# Nanobody mutations at the surface of an Actinomycetes head-to-tail stopper

The nanobody covered a patch of short strands and flanking loops on the head-to-tail stopper from Actinomycetes, where small and hydrophobic side chains lay beside a few charged ones. Binding was never measured; all structures and outcomes came from a predictive model.

Target sequence: MRIDSPLPFHGNVVWLTREQGGRDTGPPPTPPDQDYAATGFVPPANATTGLASIVLRVQDRKAWRSPADAAWLVADNVPPHRVTDGDVIVLTEGRREVGYFHVEFVDPVV

Starting nanobody: EVQLVESGGGVVQPGGSLRLSCVASRIDVELSAMAWYRQTPGNQRDWLATIFDPGLTVYADSVKGRFTVSRDNAKNTVYLQMNSLRPEDTALYYCRDYYGDYWGQGTLVTVSS

Predicted complex (target, then binder):
């Protein structure tokens, strides 16, 4: 899956190791022509109160930390909290926390 | 070991409908991202649709409005309802557990006059 829409969140993804509770096999091995898709929430919300689908375009797909661009995947199902510079999005696969997306810059809103 | 078993493929005329099933074991489809792909000979697998927890769905433009992904958590089963089928929909259809990167063996759909 690779989306054609703009990815307005710019920052870095940091993956959790298996010992930290993340993916058993390390960073997601997303093919270069595809985007990584999962769910996420922005604290103080949690997986029950503010979960939405997210896509990441990761620059170095083998690294434990990488620059990435991101967007909410379903436009009419986003968290009520507007993502701003400095936010952290907790990335989940089901209920498993797999990483953090550190938002450095958000494109200007419409 | 995770197993995904697709079924429901067959031969159908253009404009017809089919419903594919994917029965999963050793994962909960409710807590995964379950996806459908298709493949024609000599090509890569094309993504069609994904269903996420808590039931969010996303479709490729080529099938949006014609195909519907759904799930039955009690049966641990994911469905692909395919309507208005066209000859170009002829392919081997795969179910995928996206988070674990597990694939089924596929079910063949043939759309011909």

Residues are numbered sequentially along each chain, not by an antibody scheme. Every mutation was made in the nanobody, on the best design so far (the incumbent).

## Design 1: Y99Q

Y99, in CDR3, packed against target A38 and E93 and hydrogen-bonded to R23 through its own backbone. Glutamine gave a poorer predicted binder, with no reliable pose. It may have lacked the broad ring surface needed for this packing.

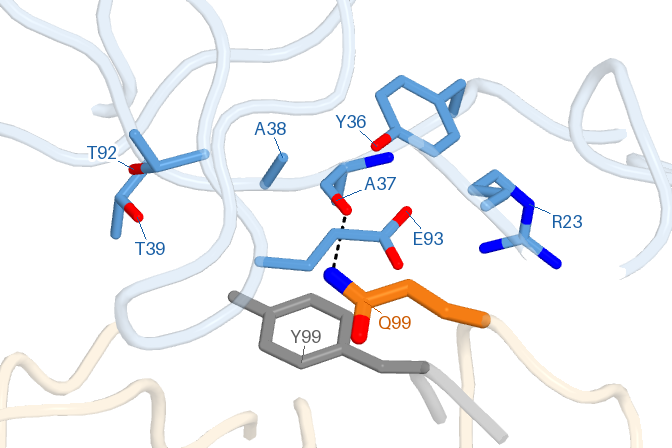
Y99Q near target R23, A38 and E93, with the old side chain gray, the new one orange and target residues blue. Here and below, any dashes link polar atoms that lie close in one sampled model; only those that persist from model to model count as bonds in the text.

## Design 2: Y99F

Phenylalanine kept the ring that lay against target A38 and E93 but removed its hydroxyl. The design underperformed in silico and could not be placed confidently. The hydroxyl may therefore matter, although the contacts did not show why.

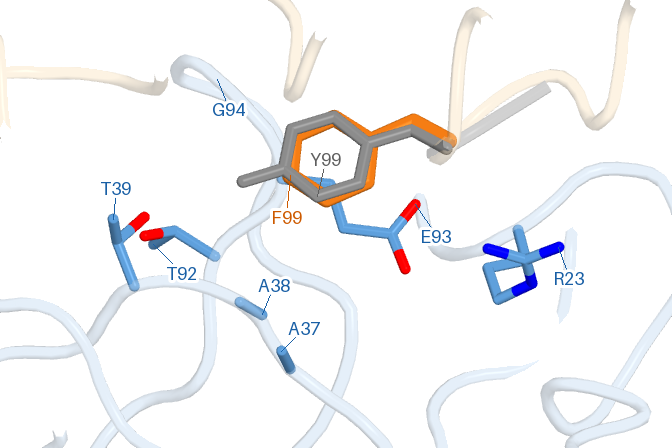
Y99F laid onto the incumbent's pose, near target R23, A38 and E93.

## Design 3: Y99L

Leucine offered the same target residues a branched aliphatic group in place of the ring. This too was a poorer predicted binder, with an uncertain pose, suggesting that hydrophobicity alone was insufficient.

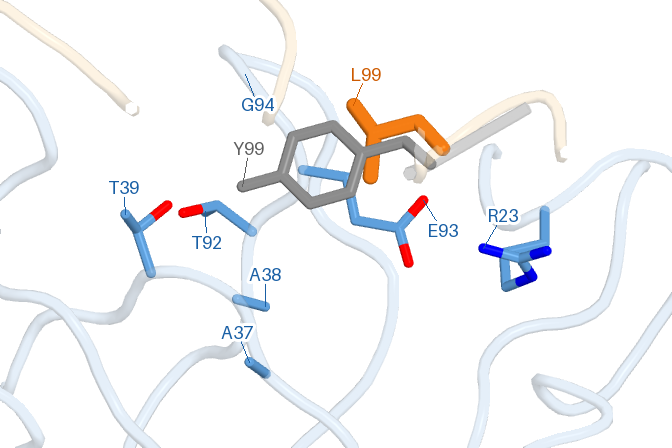
Y99L superimposed on the incumbent's pose, beside target R23, A38 and E93.

## Design 4: Y99K

Lysine put a positive charge where tyrosine had touched target E93 and R23. It underperformed in silico, and no dependable pose emerged. Any attraction to E93 apparently failed to replace tyrosine's fit.

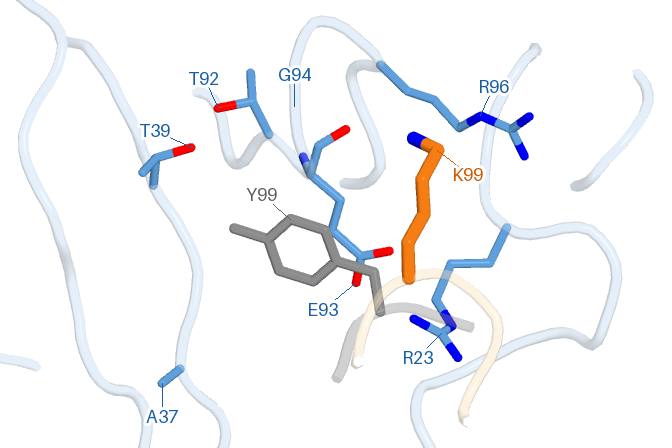
Y99K laid onto the incumbent's pose, near target R23, E93 and R96.

## Design 5: Y98I

Y98, also in CDR3, hydrogen-bonded to the target backbone at D35 and A37 and packed against A37. With isoleucine, predicted binding was essentially unchanged, and the incumbent stayed. I98 only grazed A37, while nanobody P54 gained contact with target L51. The tyrosine's hydrogen bonds thus seemed dispensable.

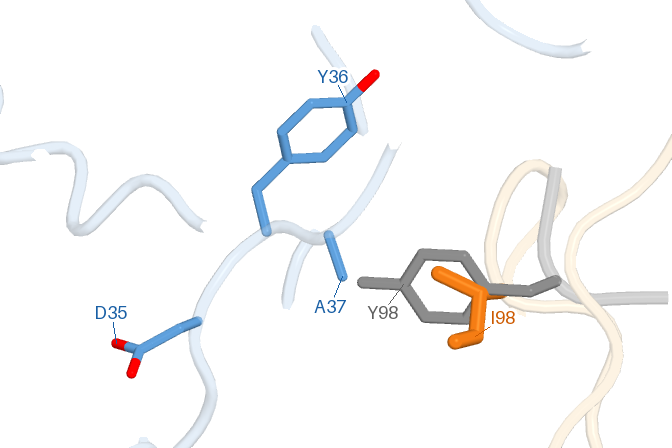
Y98I beside target D35, Y36 and A37.

## Design 6: L31D and Y99I

CDR1 residue L31 rested against target R95, and Y99 against A38 and E93. The double mutant was a poorer predicted binder, without a credible pose. Losing Y99 could alone account for this, so the effect of an aspartate near R95 remained unknown.

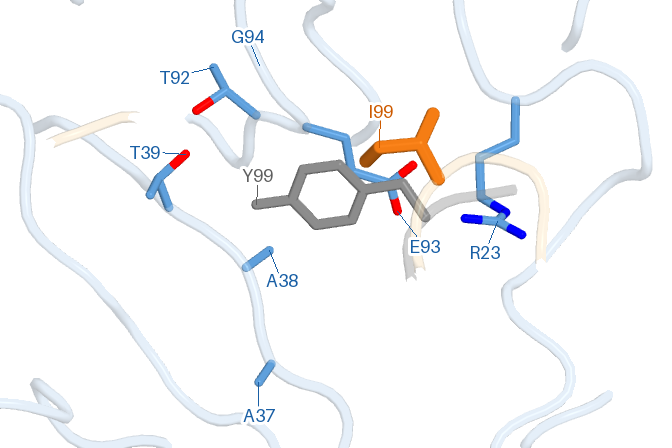
Y99I laid onto the incumbent's pose, near target R23, A38 and E93.

## Design 7: F52W and Y98F

F52, in CDR2, packed against target A37, A38, T39 and L73, while Y98 bonded to the backbone at D35 and A37. The pair underperformed in silico, leaving the pose unresolved. Because position 98 had tolerated isoleucine, the bulky tryptophan was the likelier cause, though it was not tested alone.

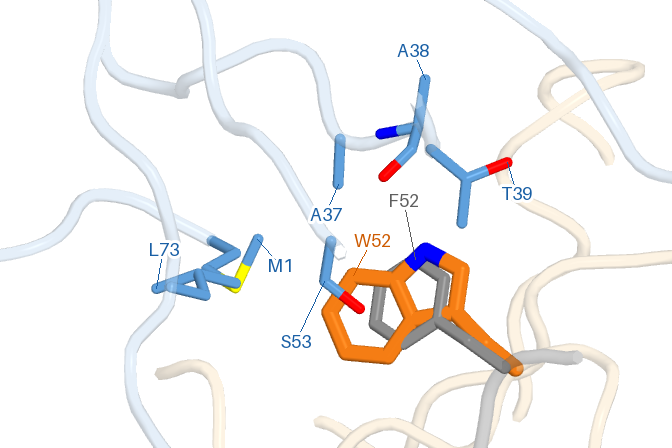
F52W among target A37, A38, T39 and L73.

## Design 8: F52P

Proline replaced the ring that spanned target A37, A38, T39 and L73. The result was a poorer predicted binder with no trustworthy pose. Proline probably filled too little of this site and may have distorted CDR2.

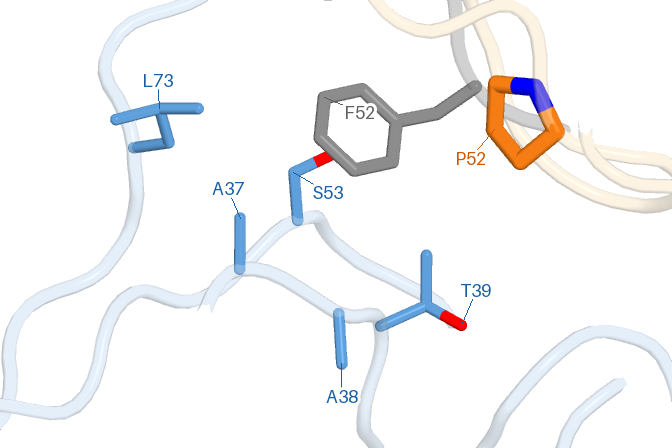
F52P facing target A37, A38, T39 and L73.

## Design 9: D53V

D53, in CDR2, formed a salt bridge with target R95. Valine underperformed in silico, and its complex was uncertain. A nonpolar side chain presumably could not engage the polar groups here.

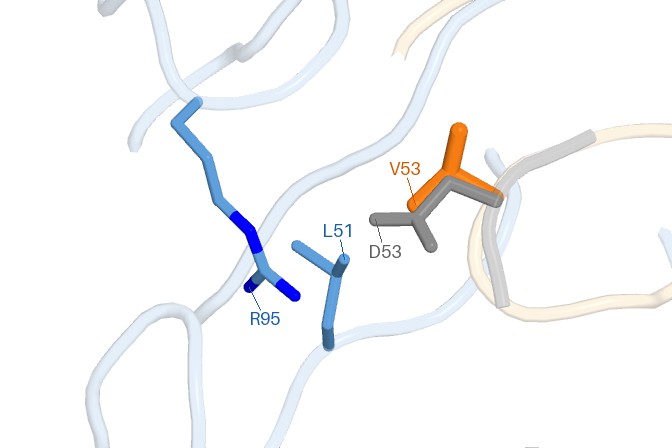
D53V laid onto the incumbent's pose, near target L51 and R95.

## Design 10: D53E and Y98E

Glutamate replaced both D53, the partner of target R95, and Y98, which touched D35 and A37. This design was a far better predicted binder and became the incumbent.

E53 gave up the salt bridge, hydrogen-bonding instead to target T39 and the backbone of G94, against which it also packed. E98 made no persistent contact. Nanobody P54 gained target T39, and L56 gained L73. Glutamate's longer reach at 53 plausibly helped, but the two mutations were not separated.

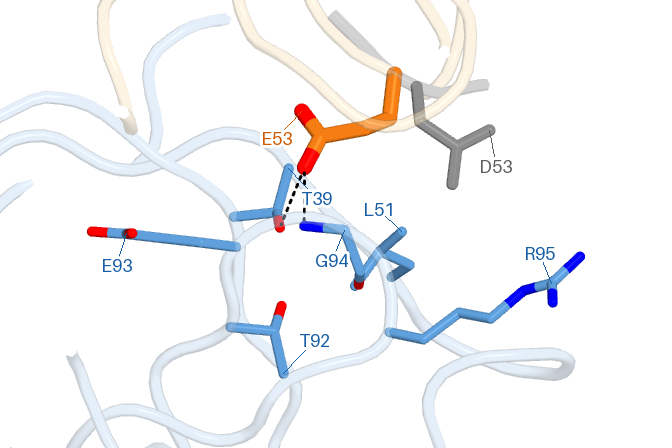
D53E with target T39, G94 and R95.

## Design 11: A33L

A33, in CDR1, had no lasting contact with the target. Leucine outperformed the incumbent in silico and was carried forward. L33 packed against target A37, probably filling space that alanine had left empty. Nanobody E53 meanwhile shifted its packing from target G94 to L51.

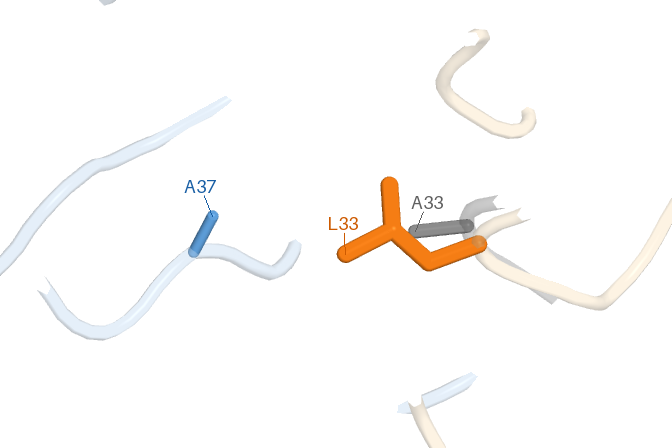
A33L next to target A37.

## Design 12: F52Y

F52 now touched target M1, A37, A38, S53 and L73. Adding a hydroxyl produced a much poorer predicted binder that could not be positioned reliably. With the tryptophan and proline results, this suggested a snug, largely nonpolar site matched to phenylalanine.

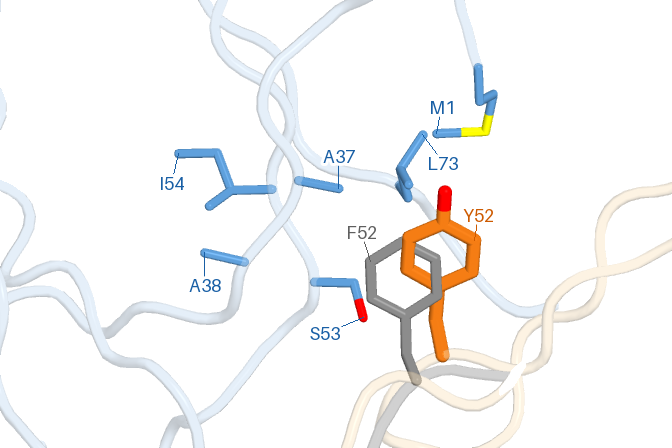
F52Y among target M1, A37, A38, S53 and L73.

## Design 13: Y99K

Lysine was tried again on the current incumbent, where Y99 packed against target A38 and E93. It underperformed by a wide margin in silico, again without a settled pose. The gains elsewhere had apparently not made this tyrosine expendable.

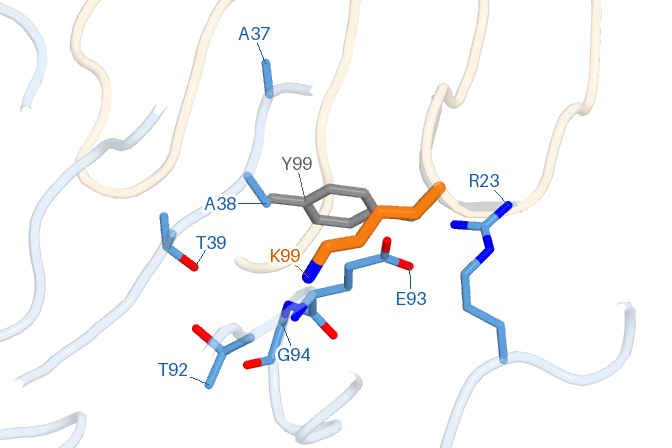
Y99K overlaid on the incumbent's pose, near target R23, A38 and E93.

## Design 14: P54I

P54, in CDR2, lay against target T39 and L51. Isoleucine yielded a better predicted binder, which became the incumbent.

I54 packed against target L51, A52 and S53, and nanobody T50 gained contact with M1. Nanobody L31 lost a backbone hydrogen bond to target G94, and E53 lost its packing on L51. Broader coverage by the branched hydrophobic side chain probably outweighed these losses.

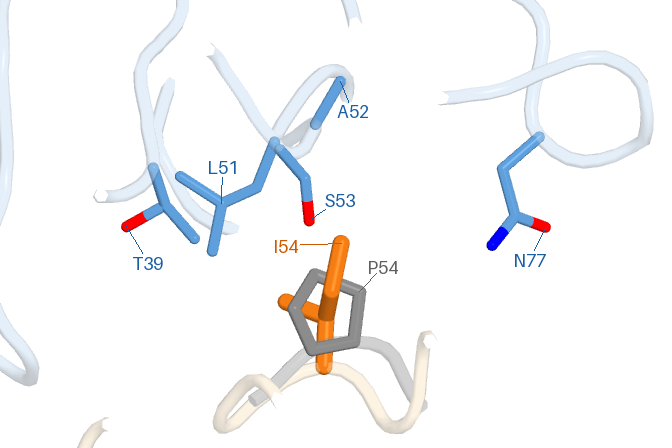
P54I alongside target L51, A52 and S53.

## Design 15: L56G and Y99F

L56, in CDR2, covered target L73 and V74, while Y99 touched R23, A38 and E93. In silico, the double mutant greatly underperformed the incumbent.

F99 kept all of tyrosine's contacts, but G56 made no stable ones. Nanobody T50 lost target M1, and F52 lost A38. Uncovering the hydrophobic L73–V74 pair was a likely cost, although Y99F had also been unfavorable alone.

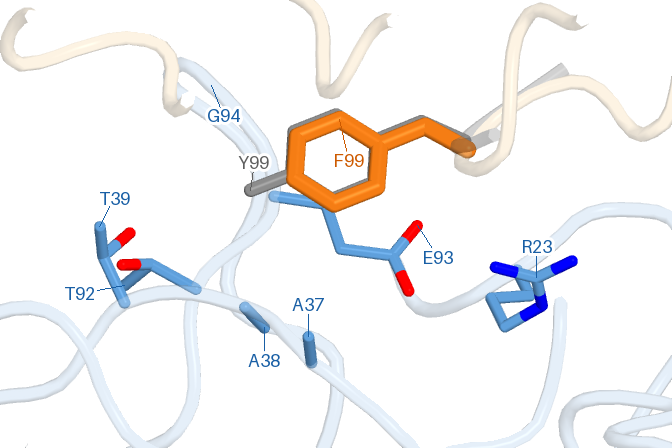
Y99F beside target R23, A38 and E93.

## Design 16: L31S and L56M

Serine replaced the leucine against target R95, and methionine the leucine against L73 and V74. This was a far poorer predicted binder, with no convincing pose. Either the smaller serine or the more flexible methionine could have loosened the packing.

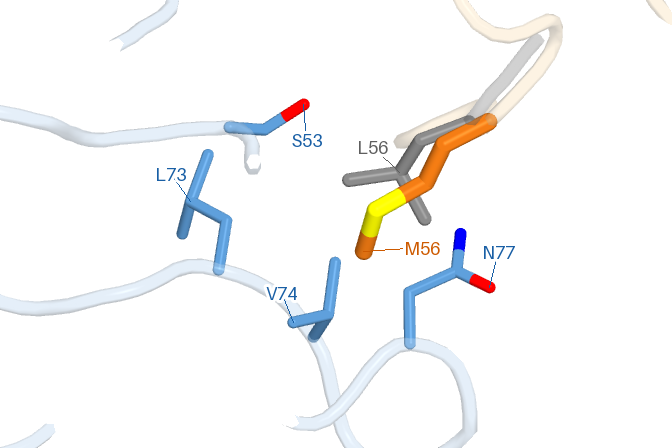
L56M laid onto the incumbent's pose, near target L73 and V74.

## Design 17: E53D and V58I

E53 packed against target T39 and hydrogen-bonded to it and to the G94 backbone, while V58, in CDR2, touched M1. The pair underperformed in silico.

D53 kept the G94 bond but lost T39. I58 still touched target M1, whereas nanobody T50 no longer did. Aspartate was probably too short to bridge both partners, though V58I may have contributed.

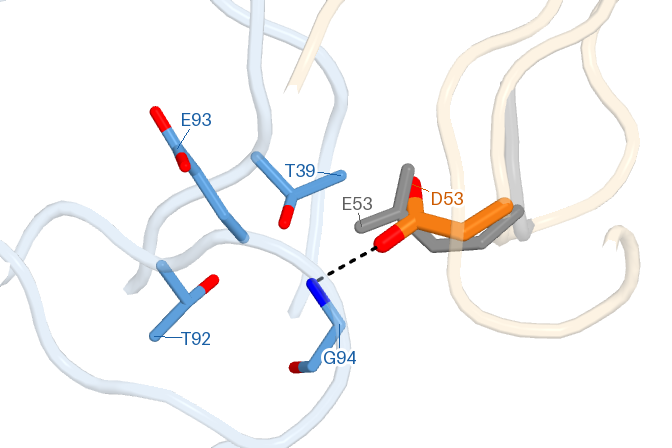
E53D near target T39 and G94.

## What the predictions favored

Design 14, carrying A33L, D53E, P54I and Y98E, was the best overall. It was a far better predicted binder than the starting nanobody, with a confidently modelled interface.

Final sequence: EVQLVESGGGVVQPGGSLRLSCVASRIDVELSLMAWYRQTPGNQRDWLATIFEIGLTVYADSVKGRFTVSRDNAKNTVYLQMNSLRPEDTALYYCRDEYGDYWGQGTLVTVSS

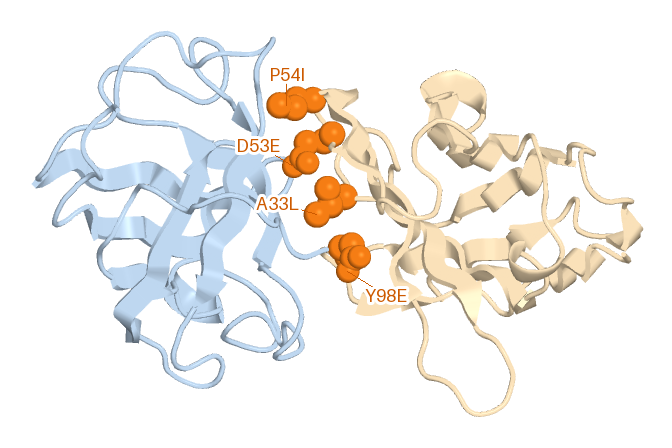
The final complex, with the target pale blue, the nanobody pale orange and side chains that differ from the start as orange spheres.

The predictions favored two aromatic anchors on the nanobody: phenylalanine at 52, among target M1, A37, A38, S53 and L73, and tyrosine at 99, against A38 and E93. Around them, branched hydrophobic side chains suited position 33 (on target A37) and position 54 (on L51, A52 and S53). The best design also kept leucines at 56 (on L73 and V74) and 31 (on R95), although these were changed only in paired mutations.

At nanobody position 53, the evidence pointed to glutamate, long enough to hydrogen-bond to both target T39 and G94. Position 98 needed no steady contact. Nanobody D101 formed a salt bridge with target R23, and W47, T50 and V58 surrounded M1, but their individual contributions were untested.

The predictions argued against replacing either anchor, even by adding or removing one hydroxyl, and against a nonpolar residue at 53. Less directly, they discouraged shortening E53 or giving up the leucines at 31 and 56.